The target is a protein N-acetyltransferase of the RimJ/RimL family, from Actinomycetes.

Target sequence: MIIVRPVSLDDADVLLEWRNDPATRAASLSTQPVDRDAHVEWLMRAIADPRRTLYIGELEGTAIGTIRFDAESDTDVEVSLTVAPRQRGKRLAGPLLKAGLALFSGDAAQNQRITARIREENAASRALFTSAGFVELGSADGVLTYALPPREVRTEAPS

Starting minibinder sequence: MSKGDFEIKVTLSIPKDSADYLLKLIRLFMKQIEKSKSDKQAERYVEDIENAVKKHGPGDLLYELTVKKLKSGKFKAKLKRIN

Backbone model:
Amino acid sequence: MIIVRPVSLDDADVLLEWRNDPATRAASLSTQPVDRDAHVEWLMRAIADPRRTLYIGELEGTAIGTIRFDAESDTDVEVSLTVAPRQRGKRLAGPLLKAGLALFSGDAAQNQRITARIREENAASRALFTSAGFVELGSADGVLTYALPPREVRTEAPS
Amino acid sequence: MSKGDFEIKVTLSIPKDSADYLLKLIRLFMKQIEKSKSDKQAERYVEDIENAVKKHGPGDLLYELTVKKLKSGKFKAKLKRIN
């Protein structure tokens, strides 16, 4: 069972390891590892940022990935997640997404819509978000926008 | 208007449940304030502190953060419990 919690300063080194992973760096235009002091300052600011929520996922005490929510407006929040390099291929993305959505929904403003942006050719991500209850809203320039419908209030059951 | 006339005082309302963590984070930001090269940079770190405290909700522990520029041009930050 994956447990998610807010990232803290104590997570700085594991997050730096994932950020400096060669595959992660190759996906960006930078070939240089990130300096630890710069990374810690980035983390301090990410933790402080009212538009950001950053969680870390753990399985049996081992950090296995991150999930984050970035407010794009008062009404829209974008979700993204990353599975730790050594944990890829173990089918952890779905459980991580589910756990992160559950924790975020308990803390979020009731009227915020959670979205994800997914490249059309990324069938695995499309399946992942569809399985989590997201629905496709549209596309532009080869990128699909998925959204999680607002949660209905569950007051219809007899008290 | 002289750039040497710089002082900020803010009151921080800190929840007991997260006080140890928040105070650690605030003190790290205070170190960044004291390394700041400009009034604007120091002000931004004060905003970061205020935002971090706000994300944890209101609390019963009141602290006063004071930031001022010394005659040397260096920034000094102090944090004092006020209740």

All structures and effects described here come from a predictive model, and none was measured in an experiment.

## Variant 1

Problem: In the binder's first helix, Tyr21 rests against target Ser8 and Leu9, and Leu25 against target Leu9 and Met44. What does Tyr21→Met/Leu25→Ile do?

Solution: The predicted effect is strongly negative, and the binder cannot be placed reliably. Losing the aromatic ring or reshaping position 25 may spoil the fit around target Leu9. The starting design remains the template, the best design so far and the basis for further edits.

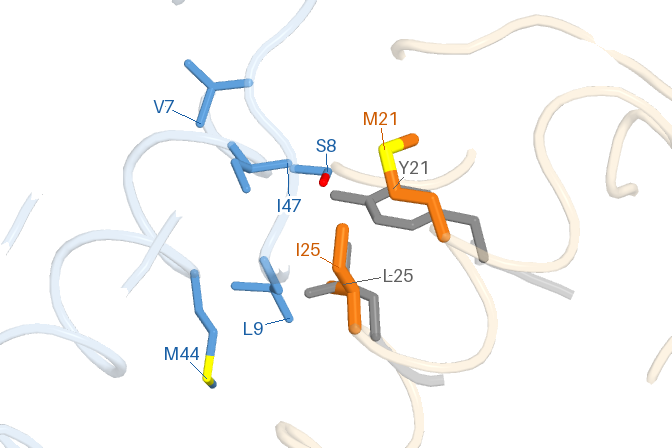
Tyr21→Met/Leu25→Ile, with old side chains in gray, new ones in orange, and target residues including Ser8, Leu9 and Met44 in blue. In every panel, a dashed line is a polar contact in that particular model; the text counts only contacts that most of the models share.

## Variant 2

Problem: Binder Tyr21 contacts target Ser8 and Leu9, while binder Lys24 forms a salt bridge with target Asp10. How does Tyr21→Ile/Lys24→Asn fare?

Solution: The modelled interaction gets much weaker, with no dependable binding position. Isoleucine may be a poor substitute for the broad tyrosine ring, although its effect cannot be separated from that of Asn24.

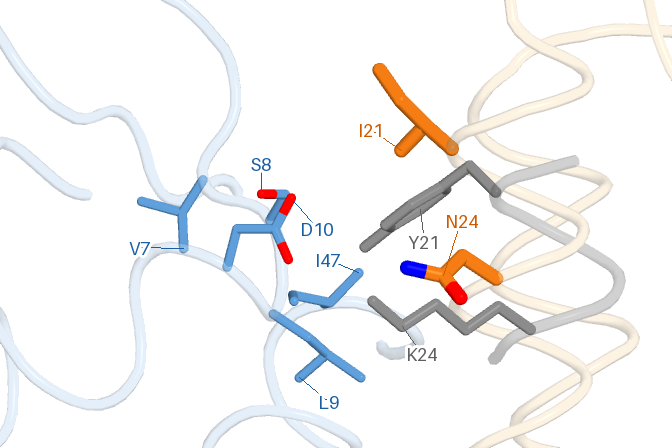
Tyr21→Ile/Lys24→Asn beside target Ser8, Leu9 and Asp10.

## Variant 3

Problem: Binder Leu28 lies against target Met44. What follows from exchanging it for its isomer, Leu28→Ile?

Solution: This variant is predicted to bind far more weakly, and its placement is uncertain. Isoleucine is similarly hydrophobic but branches nearer the backbone, so side-chain shape or helix stability probably matters here.

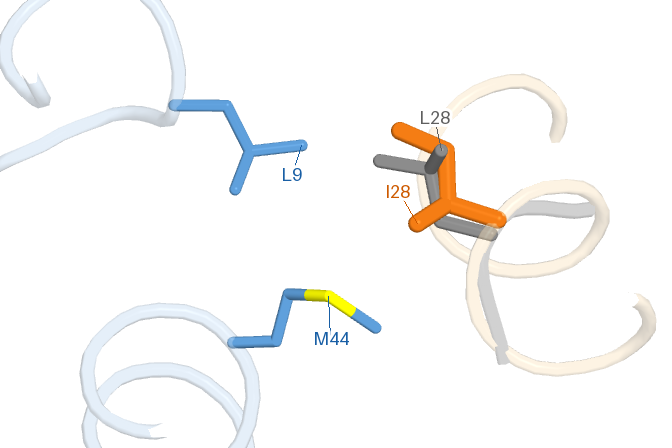
Leu28→Ile, superimposed on the earlier design's pose, with target Leu9 and Met44.

## Variant 4

Problem: Binder Gln32, in the first helix, only grazes target Glu41 and Met44. Binder Glu47, in the second, has no lasting contact with the target. What is the effect of Gln32→Pro/Glu47→Gln?

Solution: The predicted effect is large and negative, and no clear complex emerges. Proline lacks the backbone NH used in helical hydrogen bonding and may distort this stretch near the interface, though neither edit is tested alone.

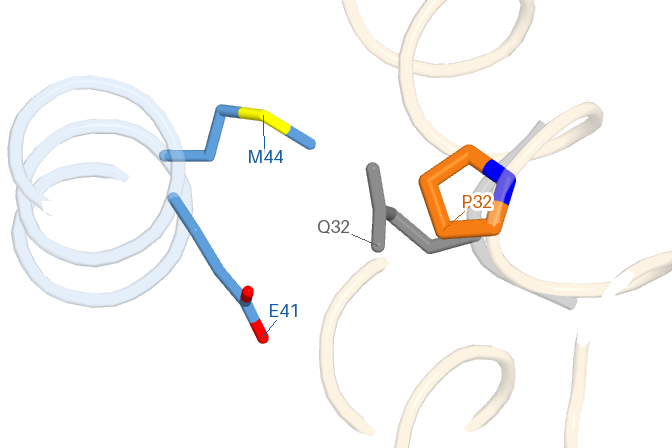
Gln32→Pro, overlaid on the earlier design's pose, near target Glu41 and Met44.

## Variant 5

Problem: Arg44, in the binder's second helix, sits near another positive charge, target Arg45. How does Arg44→Lys change the interaction?

Solution: The modelled interaction gets weaker, and the binding position becomes unreliable. Lysine keeps the charge while giving up arginine's flat, hydrogen-bonding tip, but the contacts do not explain the loss.

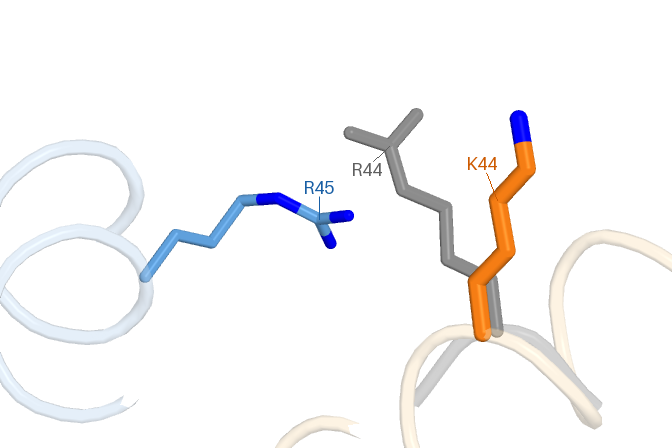
Arg44→Lys next to target Arg45.

## Variant 6

Problem: Lys55, in the binder's second helix, hydrogen-bonds to the backbone of target Ile47, Asp49 and Arg52, and lies along target Asp49 and Pro50. What happens with Lys55→His?

Solution: Much weaker binding is predicted, without a settled arrangement. Lysine's long, positively charged side chain probably suits the backbone carbonyls exposed where the target helix ends. Histidine is shorter and mostly neutral.

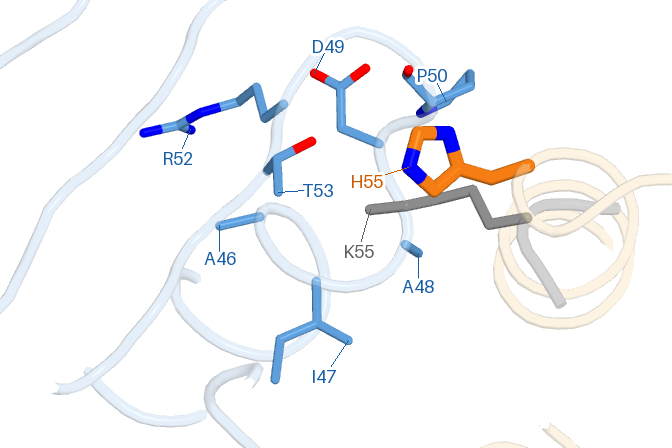
Lys55→His with target Ile47, Asp49, Pro50 and Arg52.

## Variant 7

Problem: Binder Leu25 makes hydrophobic contact with target Leu9 and Met44. What does the polar replacement Leu25→Gln do?

Solution: The variant is predicted to bind far more tightly and becomes the template. Gln25 rests on target Ser8 and hydrogen-bonds to the backbone of target Leu9.

Its neighbours adjust too. Binder Tyr21 leaves target Ser8 for Pro6 and bonds to the backbone of target Val7. Binder Leu28 shifts from target Met44 to Leu9, and binder Phe29 loses touch with target Arg45. The glutamine amide probably satisfies an exposed backbone group, which leucine cannot do, helping to align the first helix along this target loop.

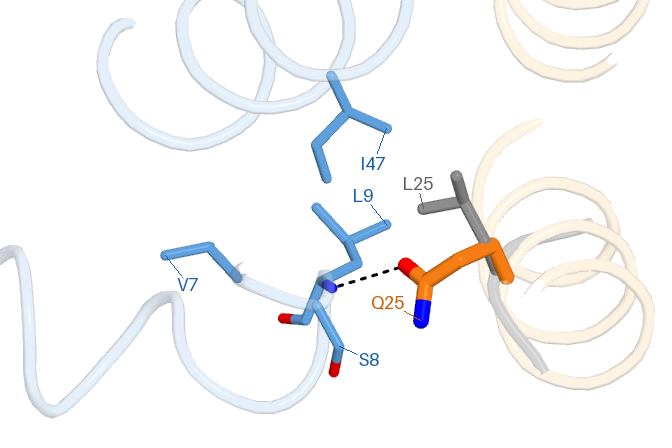
Leu25→Gln, with the old binder laid onto the new pose, near target Val7, Ser8 and Leu9.

## Variant 8

Problem: Binder Gln25 touches target Ser8 and bonds to the Leu9 backbone. Phe29, a turn along the same binder helix, nestles among target Leu9, Met44 and Ile47. How does Gln25→Gly/Phe29→Tyr compare?

Solution: The modelled interaction gets far weaker, leaving no trustworthy contacts to inspect. Glycine removes the amide and tends to loosen helices, while tyrosine brings a hydroxyl to a hydrophobic patch. Either could contribute.

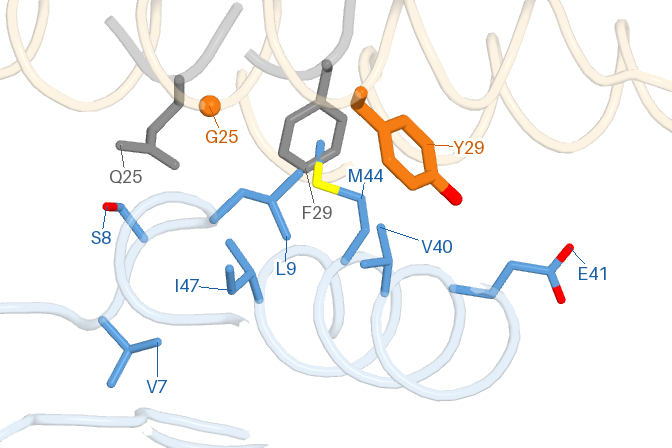
Gln25→Gly/Phe29→Tyr facing target Ser8, Leu9, Met44 and Ile47.

## Variant 9

Problem: Binder Gln25 bonds to the target backbone at Leu9, and binder Lys55 does so at Ile47, Asp49 and Arg52. What comes of Gln25→Phe/Lys55→Glu?

Solution: A strongly negative effect is predicted, and the binder finds no definite position. Neither phenylalanine nor charged glutamate can donate a side-chain hydrogen bond, so both attachments to the target backbone are probably lost.

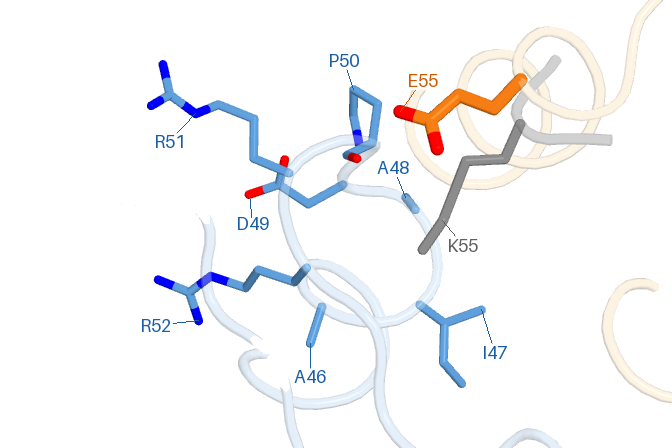
Lys55→Glu, superimposed on the earlier design's pose, near target Ile47, Asp49, Pro50 and Arg52.

## Variant 10

Problem: In the binder's first helix, Lys24 pairs with target Asp10, and Arg27 makes no consistent target contact. What is the result of Lys24→Arg/Arg27→Pro?

Solution: The predicted effect is positive, and both edits enter the template. Arg24 keeps the salt bridge, and Pro27 has no steady partner on the target. Binder Arg44 loses a salt bridge to target Glu41, and binder Lys55 stops leaning on target Ala48. These contacts do not explain the gain, particularly as proline usually strains a helix.

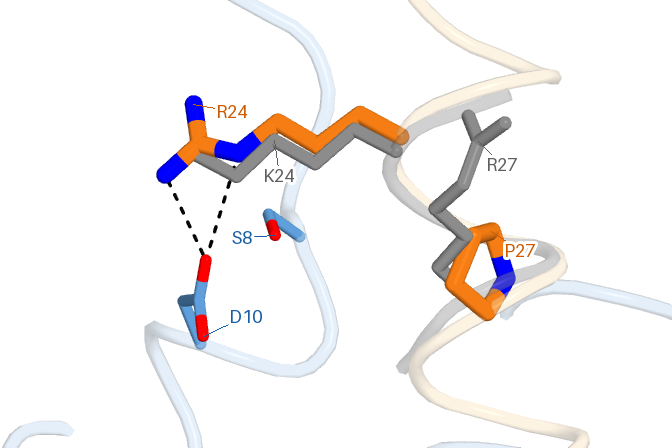
Lys24→Arg/Arg27→Pro with target Ser8 and Asp10.

## Variant 11

Problem: Binder Phe29 contacts target Leu9, Met44 and Ile47. Tyr45, in the binder's second helix, hydrogen-bonds to target Glu41 and lies against it and Met44. What does Phe29→Tyr/Tyr45→Asn do?

Solution: The variant is predicted to bind much more weakly. Tyr29 bonds to the backbone of target Met44 but loses Ile47. Asn45 still touches target Met44 and bonds to target Arg45 instead of Glu41. Binder Lys55 regains contact with target Ala48 but loses a backbone bond to target Ala46. The new hydrogen bonds apparently fail to make up for the lost contacts.

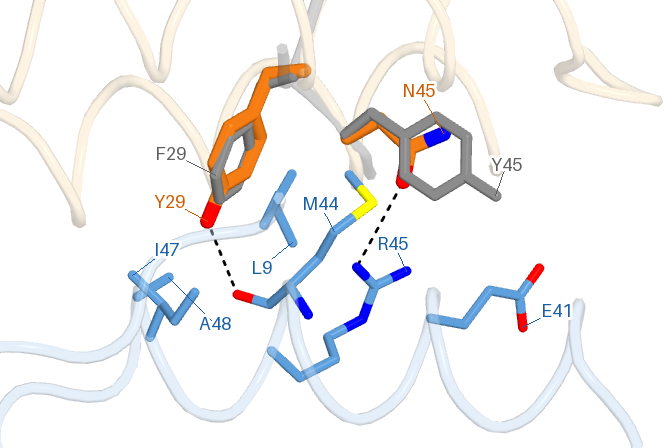
Phe29→Tyr/Tyr45→Asn among target Leu9, Glu41, Met44, Arg45 and Ile47.

## Variant 12

Problem: Binder Phe29 sits against target Leu9, Met44 and Ile47. How does Phe29→Tyr fare alone?

Solution: The modelled interaction gets much weaker, so one added hydroxyl is enough for a large loss. Tyr29 again bonds to the backbone of target Met44 and leaves Ile47, and binder Lys55 again trades its bond to target Ala46 for contact with Ala48. Accommodating the hydroxyl probably displaces the ring from its hydrophobic seat.

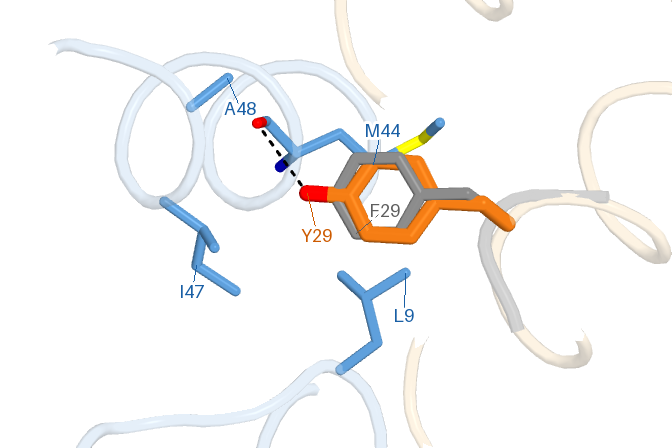
Phe29→Tyr beside target Leu9, Met44, Ile47 and Ala48.

## Variant 13

Problem: Phe29→Val puts a smaller hydrophobic side chain at the binder position touching target Leu9, Met44 and Ile47. What is the effect?

Solution: The predicted effect is strongly negative, with no reliable placement. Valine is probably too short to span these residues, which suggests that the site needs bulk as well as nonpolar character.

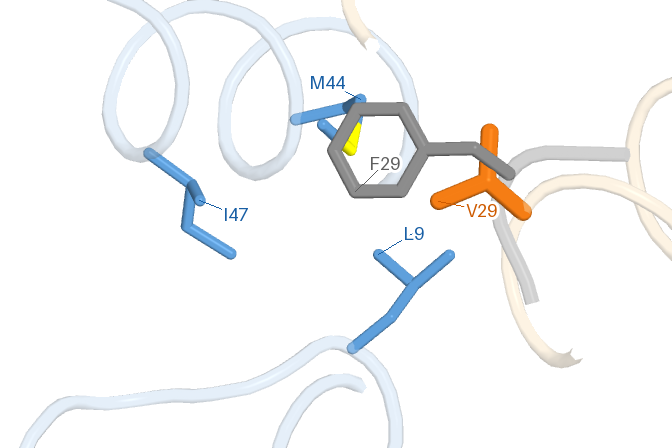
Phe29→Val facing target Leu9, Met44 and Ile47.

## Variant 14

Problem: Binder Tyr45 bonds to target Glu41 and touches Met44, while binder Ala52 meets target Ala48. What happens with Tyr45→Leu/Ala52→Lys?

Solution: Far weaker binding is predicted, and the complex is poorly defined. Leucine cannot make tyrosine's hydrogen bond, and lysine may crowd the close approach between the two alanines. Their separate shares are unknown.

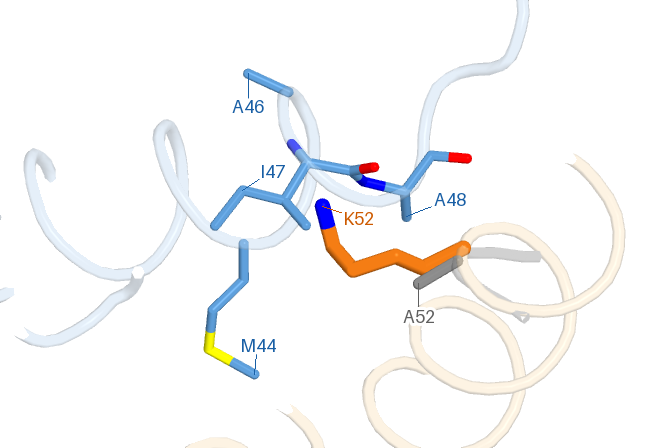
Ala52→Lys, overlaid on the earlier design's pose, near target Met44, Ile47 and Ala48.

## Variant 15

Problem: Binder Arg24 forms a salt bridge with target Asp10, and binder Gln32 now rests on target Val40 and Met44. How does Arg24→Lys/Gln32→Glu compare?

Solution: The modelled interaction gets stronger, making this the new template. The restored Lys24 only brushes target Ser8 and Asp10, so the salt bridge appears dispensable here. Glu32, similar in shape to glutamine, keeps the same partners. The contacts offer no clear reason for the gain, and neither edit can be credited alone.

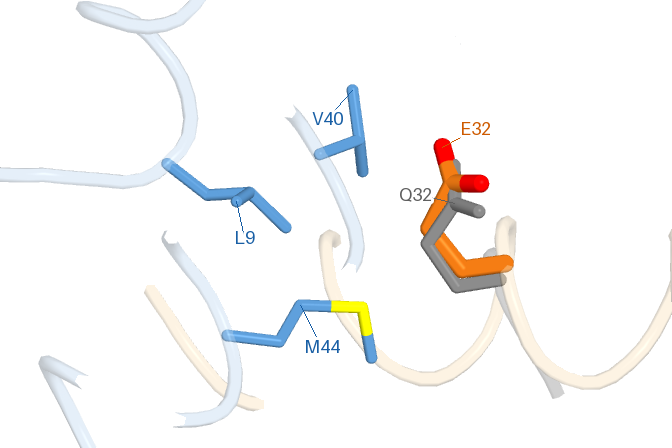
Gln32→Glu with target Leu9, Val40 and Met44.

## Variant 16

Problem: Binder Tyr21 lies on target Pro6 and bonds to the Val7 backbone, while binder Tyr45 engages target Glu41 and Met44. What follows from Tyr21→Lys/Tyr45→Ile?

Solution: The variant is predicted to bind far more weakly, and its position is unresolved. Each tyrosine combines a flat packing surface with a hydrogen-bonding tip, a pairing that the replacements probably cannot reproduce.

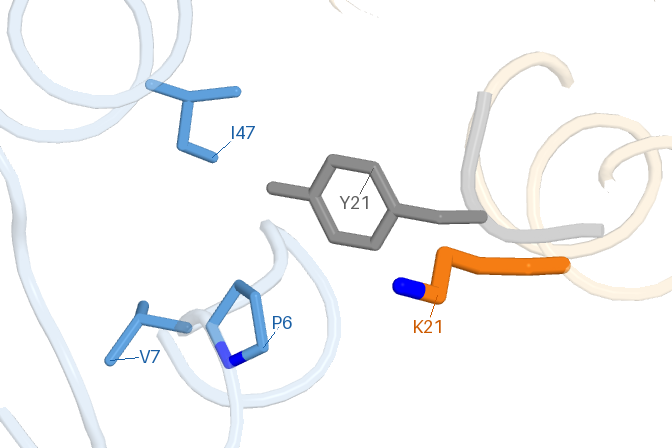
Tyr21→Lys near target Pro6, Val7 and Ile47.

## Variant 17

Problem: In the binder's second helix, Arg44 lies against the like-charged target Arg45, and Asn51 touches target Ala48. What does Arg44→Gln/Asn51→Asp do?

Solution: The predicted effect is negative, and the template stays. Both new residues keep the old partners, and the like-charge pairing is gone, so the contacts leave the loss unexplained. Placing charged Asp51 against the target's nonpolar Ala48 may be costly, or binder Arg44 may offer something that glutamine lacks.

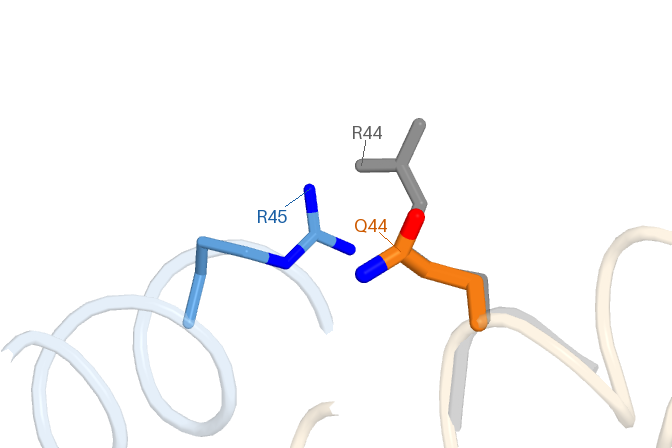
Arg44→Gln beside target Arg45.

## What the predictions favor

The best design is variant 15, which is predicted to bind far more tightly than the start and has a confidently modelled interface. Its net edits are Leu25→Gln/Arg27→Pro/Gln32→Glu.

Final sequence: MSKGDFEIKVTLSIPKDSADYLLKQIPLFMKEIEKSKSDKQAERYVEDIENAVKKHGPGDLLYELTVKKLKSGKFKAKLKRIN

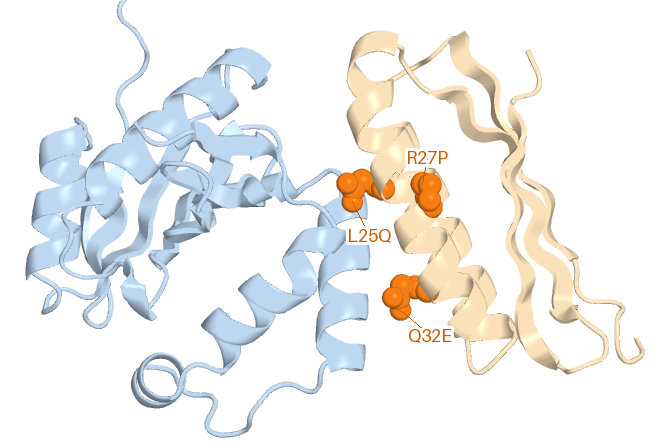
The whole final complex, with the target in pale blue, the binder in pale orange, and side chains that differ from the start as orange spheres.

The predictions favor hydrogen bonds to the target backbone on both sides of a hydrophobic patch. On one side, binder Tyr21 and Gln25 hold the target's Pro6 to Leu9 stretch, and glutamine at 25 is the only edit shown to help by itself. On the other, binder Lys55 offers a long, positive donor to the end of the target helix.

Between them, the favored binder residues are leucine at 28, against target Leu9 and Asp10, and phenylalanine at 29, across target Leu9, Met44 and Ile47. Binder Glu32 extends this surface to target Val40. Along the second helix, the best design keeps Tyr45 and Gln41 bonded to target Glu41, Asp48 paired with target Arg45, and neutral Asn51 and small Ala52 against target Ala48. Arginine is preferred to lysine at binder position 44, while a salt bridge from position 24 appears optional.

Single edits argue against isoleucine at 28, a hydroxyl or a small side chain at 29, and histidine at 55. With less certainty, paired edits argue against replacing Tyr21 or Tyr45, removing the amide at 25, or introducing proline at 32, lysine at 52, or an acidic residue at 51 or 55.